Client: My target is DNA polymerase III subunit delta from Alphaproteobacteria, possibly just one domain of it: MSELFSLVAELRRPRLLIRAARAGLQEYNRNRDLKRLTRLADAPSPDRALRLLIEEEARIEATRKAGEAGYSLSRHIELLIAMMGELRLLPRPNGA

The starting binder is a nanobody: QVQLQESGGGLVQAGGSLTLSCAVSGLTPLIVAFGWFRQAPGKEREFVAAIKVVGGSTYYTDSVKGRFTISRDNAKNTVFLQMNSLKPEDTAVYYCAAAEPFGGGGVRDPEEYDYWGQGTQVTVSS

The two are predicted to dock like this:
Amino acid sequence: MSELFSLVAELRRPRLLIRAARAGLQEYNRNRDLKRLTRLADAPSPDRALRLLIEEEARIEATRKAGEAGYSLSRHIELLIAMMGELRLLPRPNGA
Amino acid sequence: QVQLQESGGGLVQAGGSLTLSCAVSGLTPLIVAFGWFRQAPGKEREFVAAIKVVGGSTYYTDSVKGRFTISRDNAKNTVFLQMNSLKPEDTAVYYCAAAEPFGGGGVRDPEEYDYWGQGTQVTVSS
């Protein structure tokens, strides 16, 4: 929990990228989308999904910063959408 | 939904002090920053102060540095704005705001914040 929170709390990306991801979040369906994004047979738990997504998002962010020709804007946005969606499914730190 | 409720506003003489409180309730997503903004009649809402949850870094607009202090009480889910040496120009409705992760901008940008309170009036008389 706090490890995952720390990993995402300081994450910064270009504003246009974040706006696009937030706009797509309403249509996010974990059962449809996570199989493709994680390459697993079934949608993993939110904790496992978020860990895999963070790793892949970091990798694609590195390609964006390096200006690599293989960088895919649409895939980056899909990863950010899924990260936002899965983060909303994690247990909250207070037992409120 | 996160709900924010400000309190502690009121009428105060110039040179005086007020403490604003912002109670955070509801089913809470992960929140990474809290901010205070203010809006005087006929003016744009402006940044006052912010605090990041991780690390506790604080940020202030220049006109309030040294006079205002933002803080947070984790145990009570409450954010505070201590306002000292108040001036008539500080008169405004003060809003508490909270941000989810994945912000594209900075803590000073009101578009960074996803949840807003209803506001509390602060009036500083000369």

How does it sit?

Consultant: Nothing here has been assayed, so every structure and every effect on binding is a model's prediction. Numbering is sequential along each chain rather than by an antibody scheme.

The binder's L30 and V32 in CDR1, and V53 and V54 in CDR2, gather around target F5. In CDR3, P101 rests on target V8 and L87, while F102 reaches a hydrophobic patch including L11, M83 and M84. Charged pairs flank these contacts: binder K52 meets target E10, and binder D109, E111, E112 and D114 form salt bridges among target R15, R19 and R22.

Client: The first candidate combines P101V and G103W in CDR3. How does it fare?

Consultant: It is predicted to improve binding and becomes the running best. The pose shifts. V101 keeps proline's contact with target L87, trades V8 for A9 and loses a backbone hydrogen bond to R22. W103 lies against target E10, where glycine only grazed the surface, and binder L30 gains target M84 and R88. Extra buried surface may help, but neither replacement can take the credit alone.

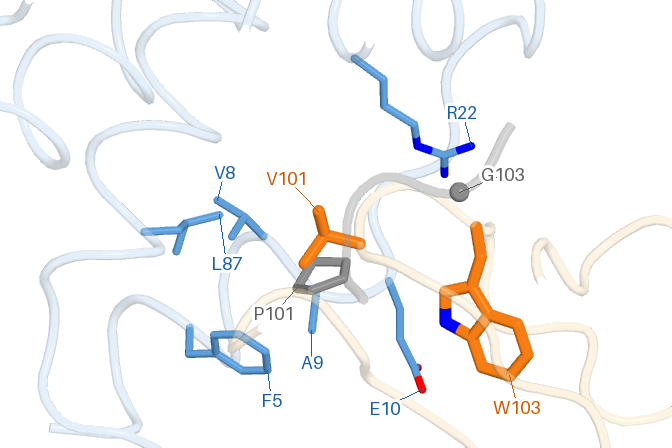
P101V and G103W near target V8, A9, E10 and L87, with old side chains gray, new ones orange and target residues blue. The close-ups each come from a single predicted structure, whose polar contacts are dashed; the description keeps to bonds found in a majority of the models.

Client: What about L30F and I31K in CDR1, with G104D in CDR3?

Consultant: The calculation strongly disfavors them and finds no reliable pose. L30 was nestled against target M84, L87 and R88, whereas I31 and G104 hardly met the target. A rigid ring may not fit the leucine's place, but the two new charges could also be responsible.

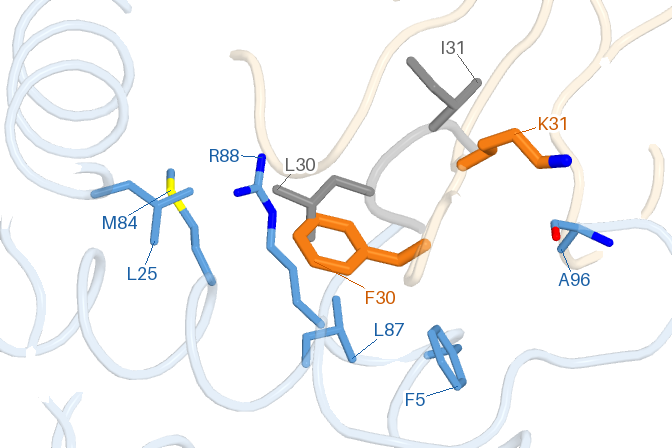
L30F and I31K with target F5, M84, L87 and R88.

Client: And F102S, G105S and E111R, all in CDR3?

Consultant: Binding is predicted to be greatly impaired, with no dependable placement. F102 had filled the patch formed by target L11, I18, L80, M83 and M84, which a small polar serine could not cover. G105 and E111 made only glancing contact, though an arginine at 111 would bring positive charge near target R15.

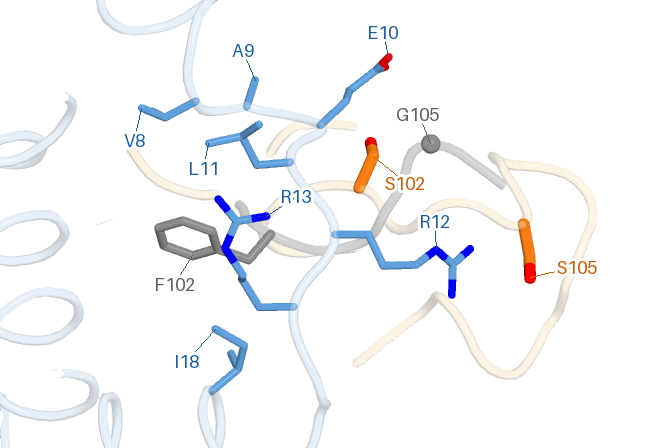
F102S and G105S laid onto the earlier design's pose, near target A9, E10, L11 and I18.

Client: How do E100D and G105Y do?

Consultant: They too are strongly disfavored by the calculation, and the pose is uncertain. Binder E100 had packed against target R22 and formed a salt bridge with it. Aspartate keeps the charge with less reach, while tyrosine adds bulk where glycine just brushed target E10. Either might unsettle CDR3.

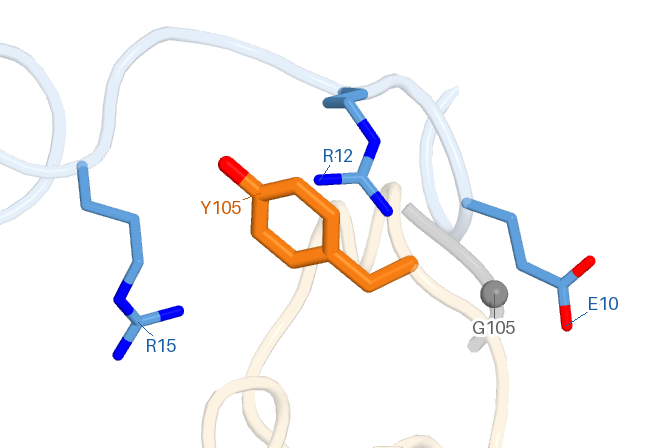
G105Y laid onto the earlier design's pose, beside target E10, R12 and R15.

Client: Suppose V54S in CDR2 is paired with G105S.

Consultant: That candidate is predicted to impair binding severely and yields no trustworthy pose. V54 had covered target F5 and P93, nonpolar partners that suit valine better than serine. Losing the flexibility of G105 may also matter.

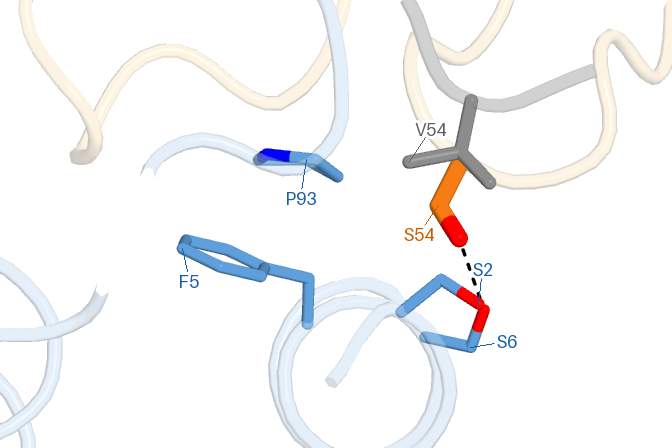
V54S with target S2, F5, S6 and P93.

Client: What happens with P29Y, E111D and D114I?

Consultant: The calculation favors them, and this becomes the running best. In CDR1, P29 touched target R88 and R92. Tyrosine spreads across M1, F5, L90 and R92, and its backbone hydrogen-bonds to that of L90, plausibly because it has the amide hydrogen proline lacks. In CDR3, I114 gives up salt bridges to target R15 and R22 and leans on R22 instead. D111, like the glutamate before it, stays on the fringe.

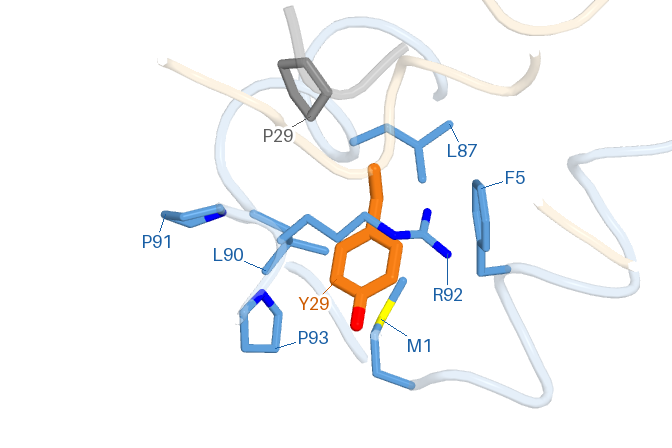
P29Y among target M1, F5, L90 and R92.

Client: What if I114D alone puts the aspartate back?

Consultant: A large impairment of binding is predicted. The salt bridge to target R22 returns in place of isoleucine's packing, but binder G105 loses its backbone hydrogen bond to target R12, and binder K52 comes close to that same positive residue. This isolates position 114 and supports isoleucine there. Arginine has a nonpolar stem, and covering it may be worth more than an exposed charge pair.

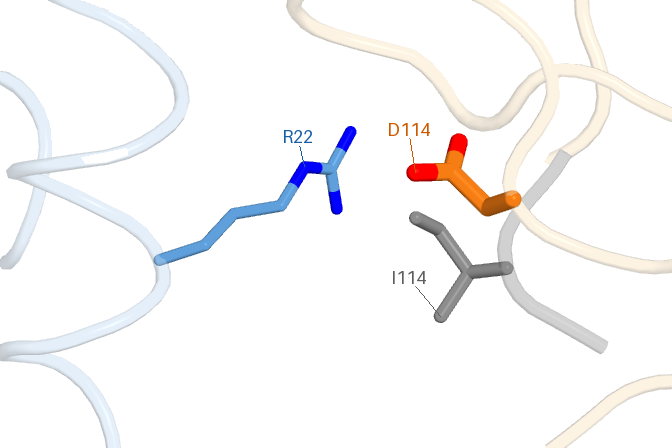
I114D beside target R22.

Client: How about Y29R, G105K and D111G?

Consultant: The calculation disfavors this set. R29 still touches target F5 and R92 and adds P93, but loses M1 and L90, including the backbone bond. K105 forfeits glycine's hydrogen bond to target R12, and G111 remains marginal. Adding positive charge against so many arginines probably doesn't help.

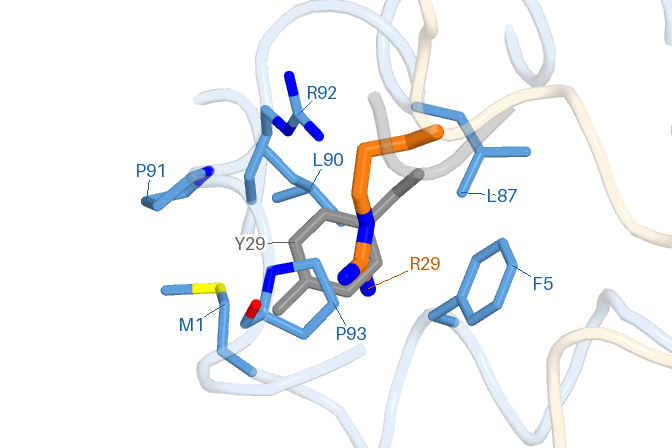
Y29R with target M1, F5, L90, R92 and P93.

Client: And D109Q by itself, in CDR3?

Consultant: It is predicted to improve binding greatly, so it carries forward as the running best. D109 had a salt bridge with target R15, while glutamine makes no lasting target contact. The gains lie elsewhere in the loop. Binder W103 now packs against R15 and hydrogen-bonds to it through its backbone, and F102 forms a backbone-to-backbone bond with target R13, although V101 leaves target L87. My inference is that releasing R15 lets the loop tip settle more closely.

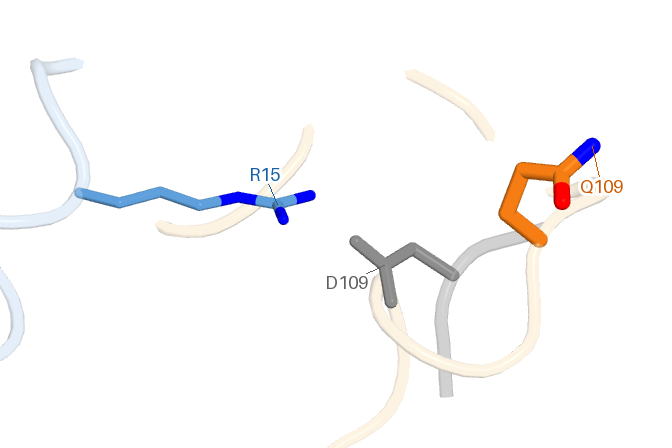
D109Q beside target R15.

Client: What do Y29A, V32I and F102L do together?

Consultant: They are heavily disfavored by the calculation. In the running best, Y29 spans target S2, F5, L87, L90, R92 and A96; alanine touches only R88. L102 leaves the hydrophobic patch, making a backbone bond to target R12, and I32 keeps target F5 but loses A9. The pose shifts, as one might expect when two broad aromatic contacts go at once.

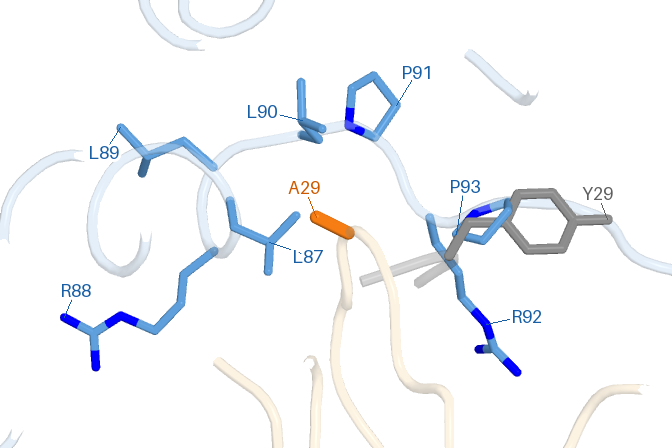
Y29A with the old binder laid onto the new pose, near target L87, R88, L90 and R92.

Client: What of T28R in CDR1 with W103E in CDR3?

Consultant: Predicted binding is much impaired. T28 rested on target R88, whereas arginine sits near the like charge of R92. E103 gains a salt bridge to target R22 but abandons tryptophan's contacts with R15 and I18. Binder Y29 also slips off target F5 and L87. The new charge pair apparently cannot offset the repulsion and lost packing.

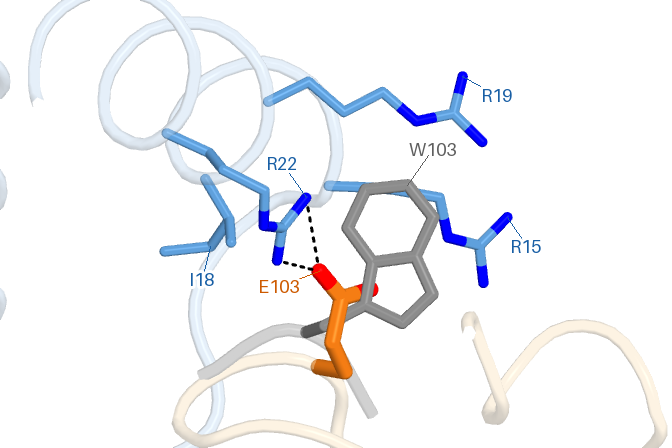
W103E with target R15, I18, R19 and R22.

Client: How does V32I with E100D compare?

Consultant: The calculation disfavors it by a wide margin. I32 still touches target F5 and A9, and D100 still pairs with target R22, so their own contacts don't explain the result. The damage may be indirect, since binder L27, T28 and Y29 lose their packing on target R92, R88 and F5, respectively.

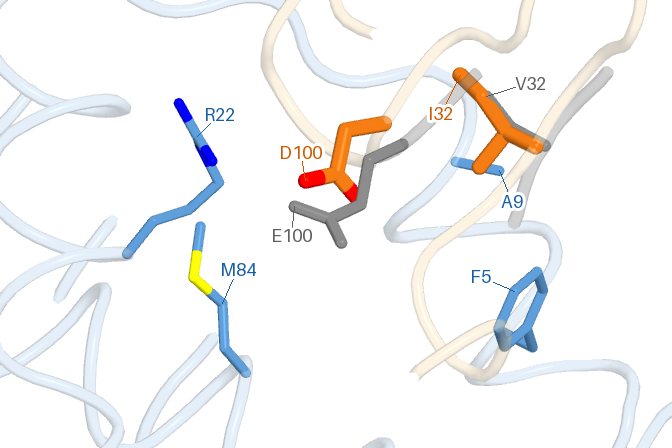
V32I and E100D with target F5, A9, R22 and M84.

Client: What if Y29P, V101P and W103G restore the starting residues at those positions?

Consultant: That is predicted to impair binding sharply, and no convincing pose emerges. It removes tyrosine's broad footprint, valine's contact with target V8 and the tryptophan lying on target R15 and I18. The start had a pose with these same residues, so the replacements retained since may depend on the ones undone here.

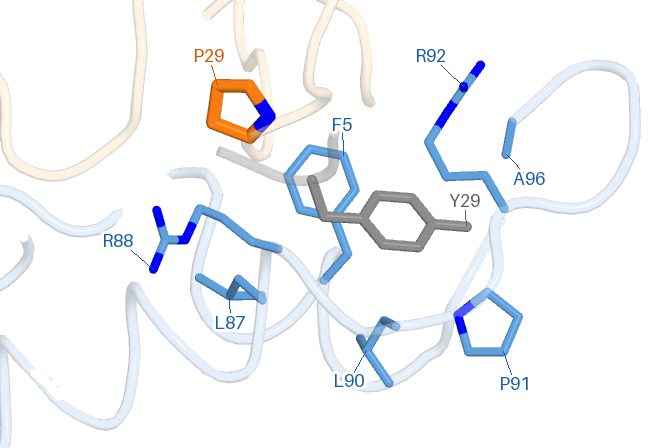
Y29P laid onto the earlier design's pose, near target F5, L87, L90 and R92.

Client: What does F102Y do alone?

Consultant: It is strongly disfavored by the calculation. Phenylalanine sat among target L11, I18, L80, M83 and M84, with its backbone bonded to R13. Tyrosine loses all that and merely skims R22, while binder W103 loses its bond to target R15. The patch probably has neither room nor a partner for a hydroxyl. Since serine and leucine also appeared in disfavored candidates, both shape and nonpolar character seem to count.

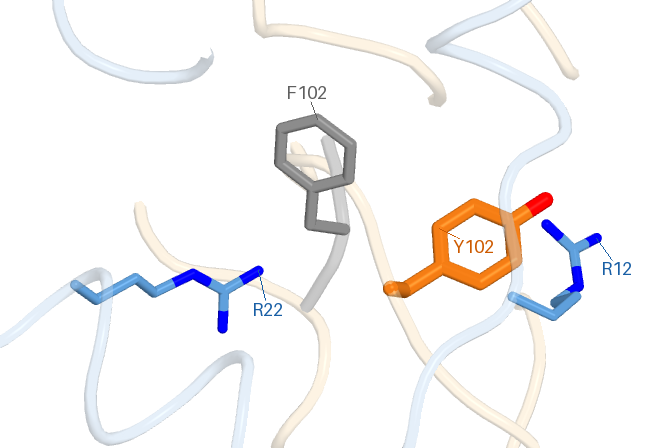
F102Y with the old binder laid onto the new pose, near target R12 and R22.

Client: Take T28I, V53I and G105L, one in each CDR.

Consultant: They are predicted to impair binding. I28 contacts target R92 where threonine met R88, I53 keeps F5 but loses M1, and L105 reaches E10 where glycine only brushed R12. Meanwhile binder Y29 comes off target F5 and L90. The added hydrophobic bulk seems to displace existing contacts.

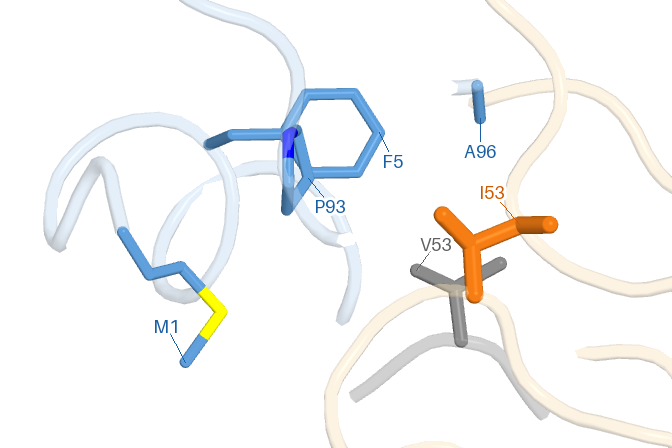
V53I with target M1, F5, P93 and A96.

Client: And L30W with D111S?

Consultant: The calculation counts heavily against this pair. W30 keeps leucine's partners, target M84, L87 and R88, and adds L25 and a hydrogen bond to the M84 backbone. However, binder L27, T28 and Y29 each lose a packing contact, and S111 offers only a backbone bond to target R15 where aspartate had a salt bridge. Either loss could outweigh the larger ring's gains.

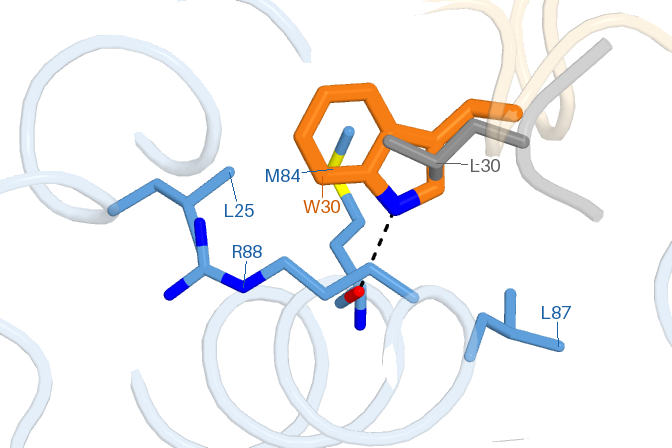
L30W with target L25, M84, L87 and R88.

Client: How do Y29Q, F102M and I114E fare?

Consultant: A large impairment of binding is predicted, and the pose shifts. Of tyrosine's partners, Q29 keeps only target R92. M102 leaves the hydrophobic patch and makes a backbone bond to target R12. E114 retains packing on target R22 and adds a salt bridge, which apparently cannot make up for the missing rings.

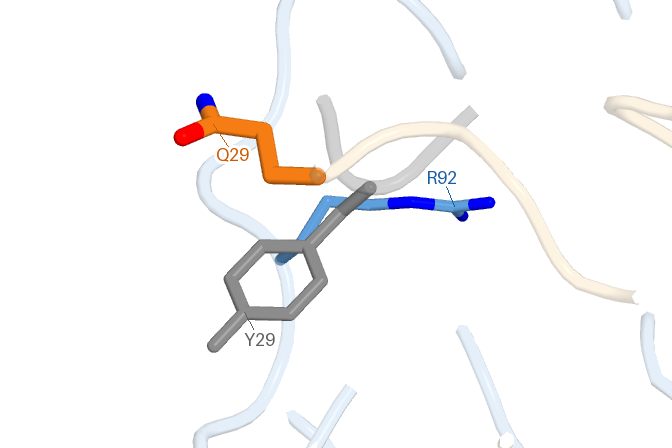
Y29Q with the old binder laid onto the new pose, beside target R92.

Client: What about V101I with D111E?

Consultant: This candidate is strongly disfavored by the calculation. I101 adds target A9 to valine's contact with V8, but E111 swaps the salt bridge with target R15 for a backbone bond. Binder L27, T28 and Y29 again lose packing. Each side chain grows by just one carbon, which suggests a tight fit, though their effects can't be separated.

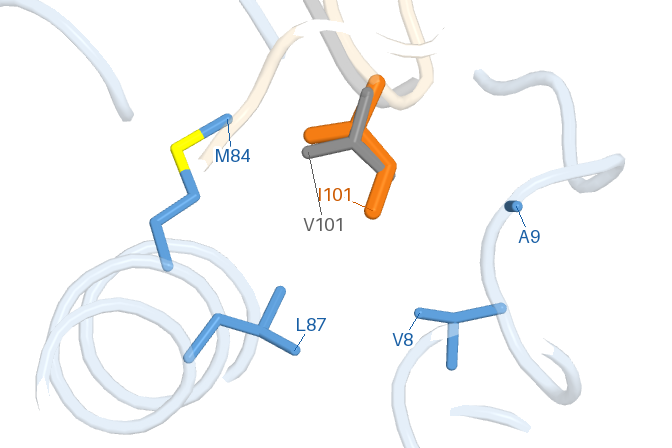
V101I with target V8, A9, M84 and L87.

Client: And W103L with G105S?

Consultant: They are predicted to impair binding. L103 bonds backbone to backbone with target L11 but gives up tryptophan's hold on R15 and I18. S105, like glycine, is barely in contact. A flat ring probably covers the arginine better than leucine can, although the serine may share the cost.

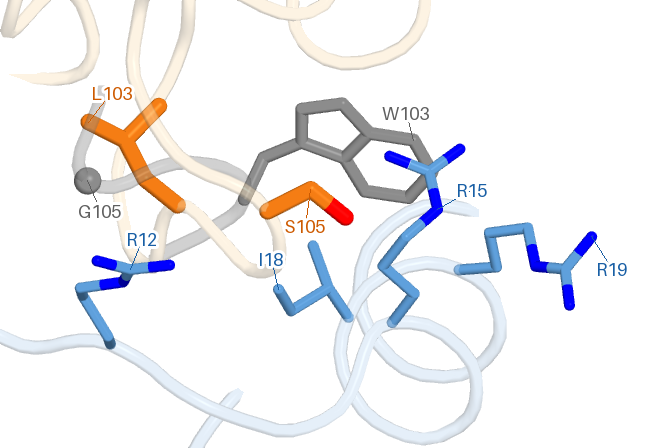
W103L and G105S with target R12, R15, I18 and R19.

Client: Which design comes out best overall?

Consultant: The one reached with D109Q, which also carries P29Y, P101V, G103W, E111D and D114I. It is predicted to bind far better than the start, with a confidently modelled interface.

Its sequence is: QVQLQESGGGLVQAGGSLTLSCAVSGLTYLIVAFGWFRQAPGKEREFVAAIKVVGGSTYYTDSVKGRFTISRDNAKNTVFLQMNSLKPEDTAVYYCAAAEVFWGGGVRQPDEYIYWGQGTQVTVSS

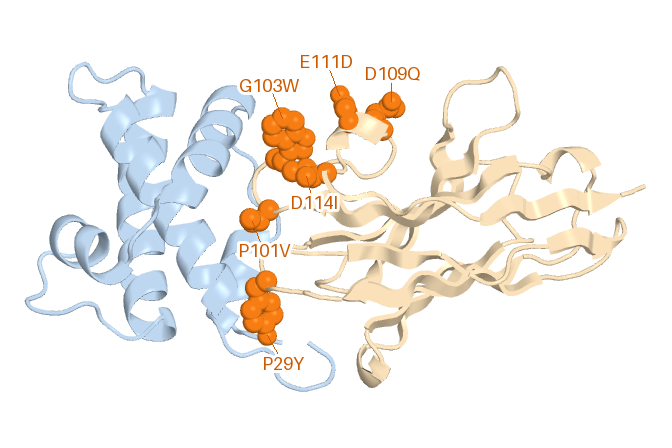
The whole final complex, with the target pale blue, the binder pale orange and side chains that differ from the start as orange spheres.

Client: So what does this target want from a binder?

Consultant: The predictions favor aromatic anchors in CDR1 and CDR3. Binder F102 fills the patch of target L11, I18, L80, M83 and M84, and does not tolerate even an added hydroxyl. W103 covers target R15 and I18, and Y29 spans from target S2 and F5 to L90 and R92. Around them, modest nonpolar side chains are favored: L30 against target M84 and L87, V32, V53 and V54 around target F5, and V101 on target V8.

Charge is favored selectively. Binder K52 pairs with target E10, E100 with R22, and D111 and E112 with R15. Yet single replacements show neutral Q109 and nonpolar I114 each far outperforming aspartate in the calculation, despite the salt bridges given up.

The predictions argue against shrinking the anchors, enlarging the side chains around them, adding positive charge near the target's arginines or replacing binder G105. Those cautions are less certain, because they come from replacements made in combination.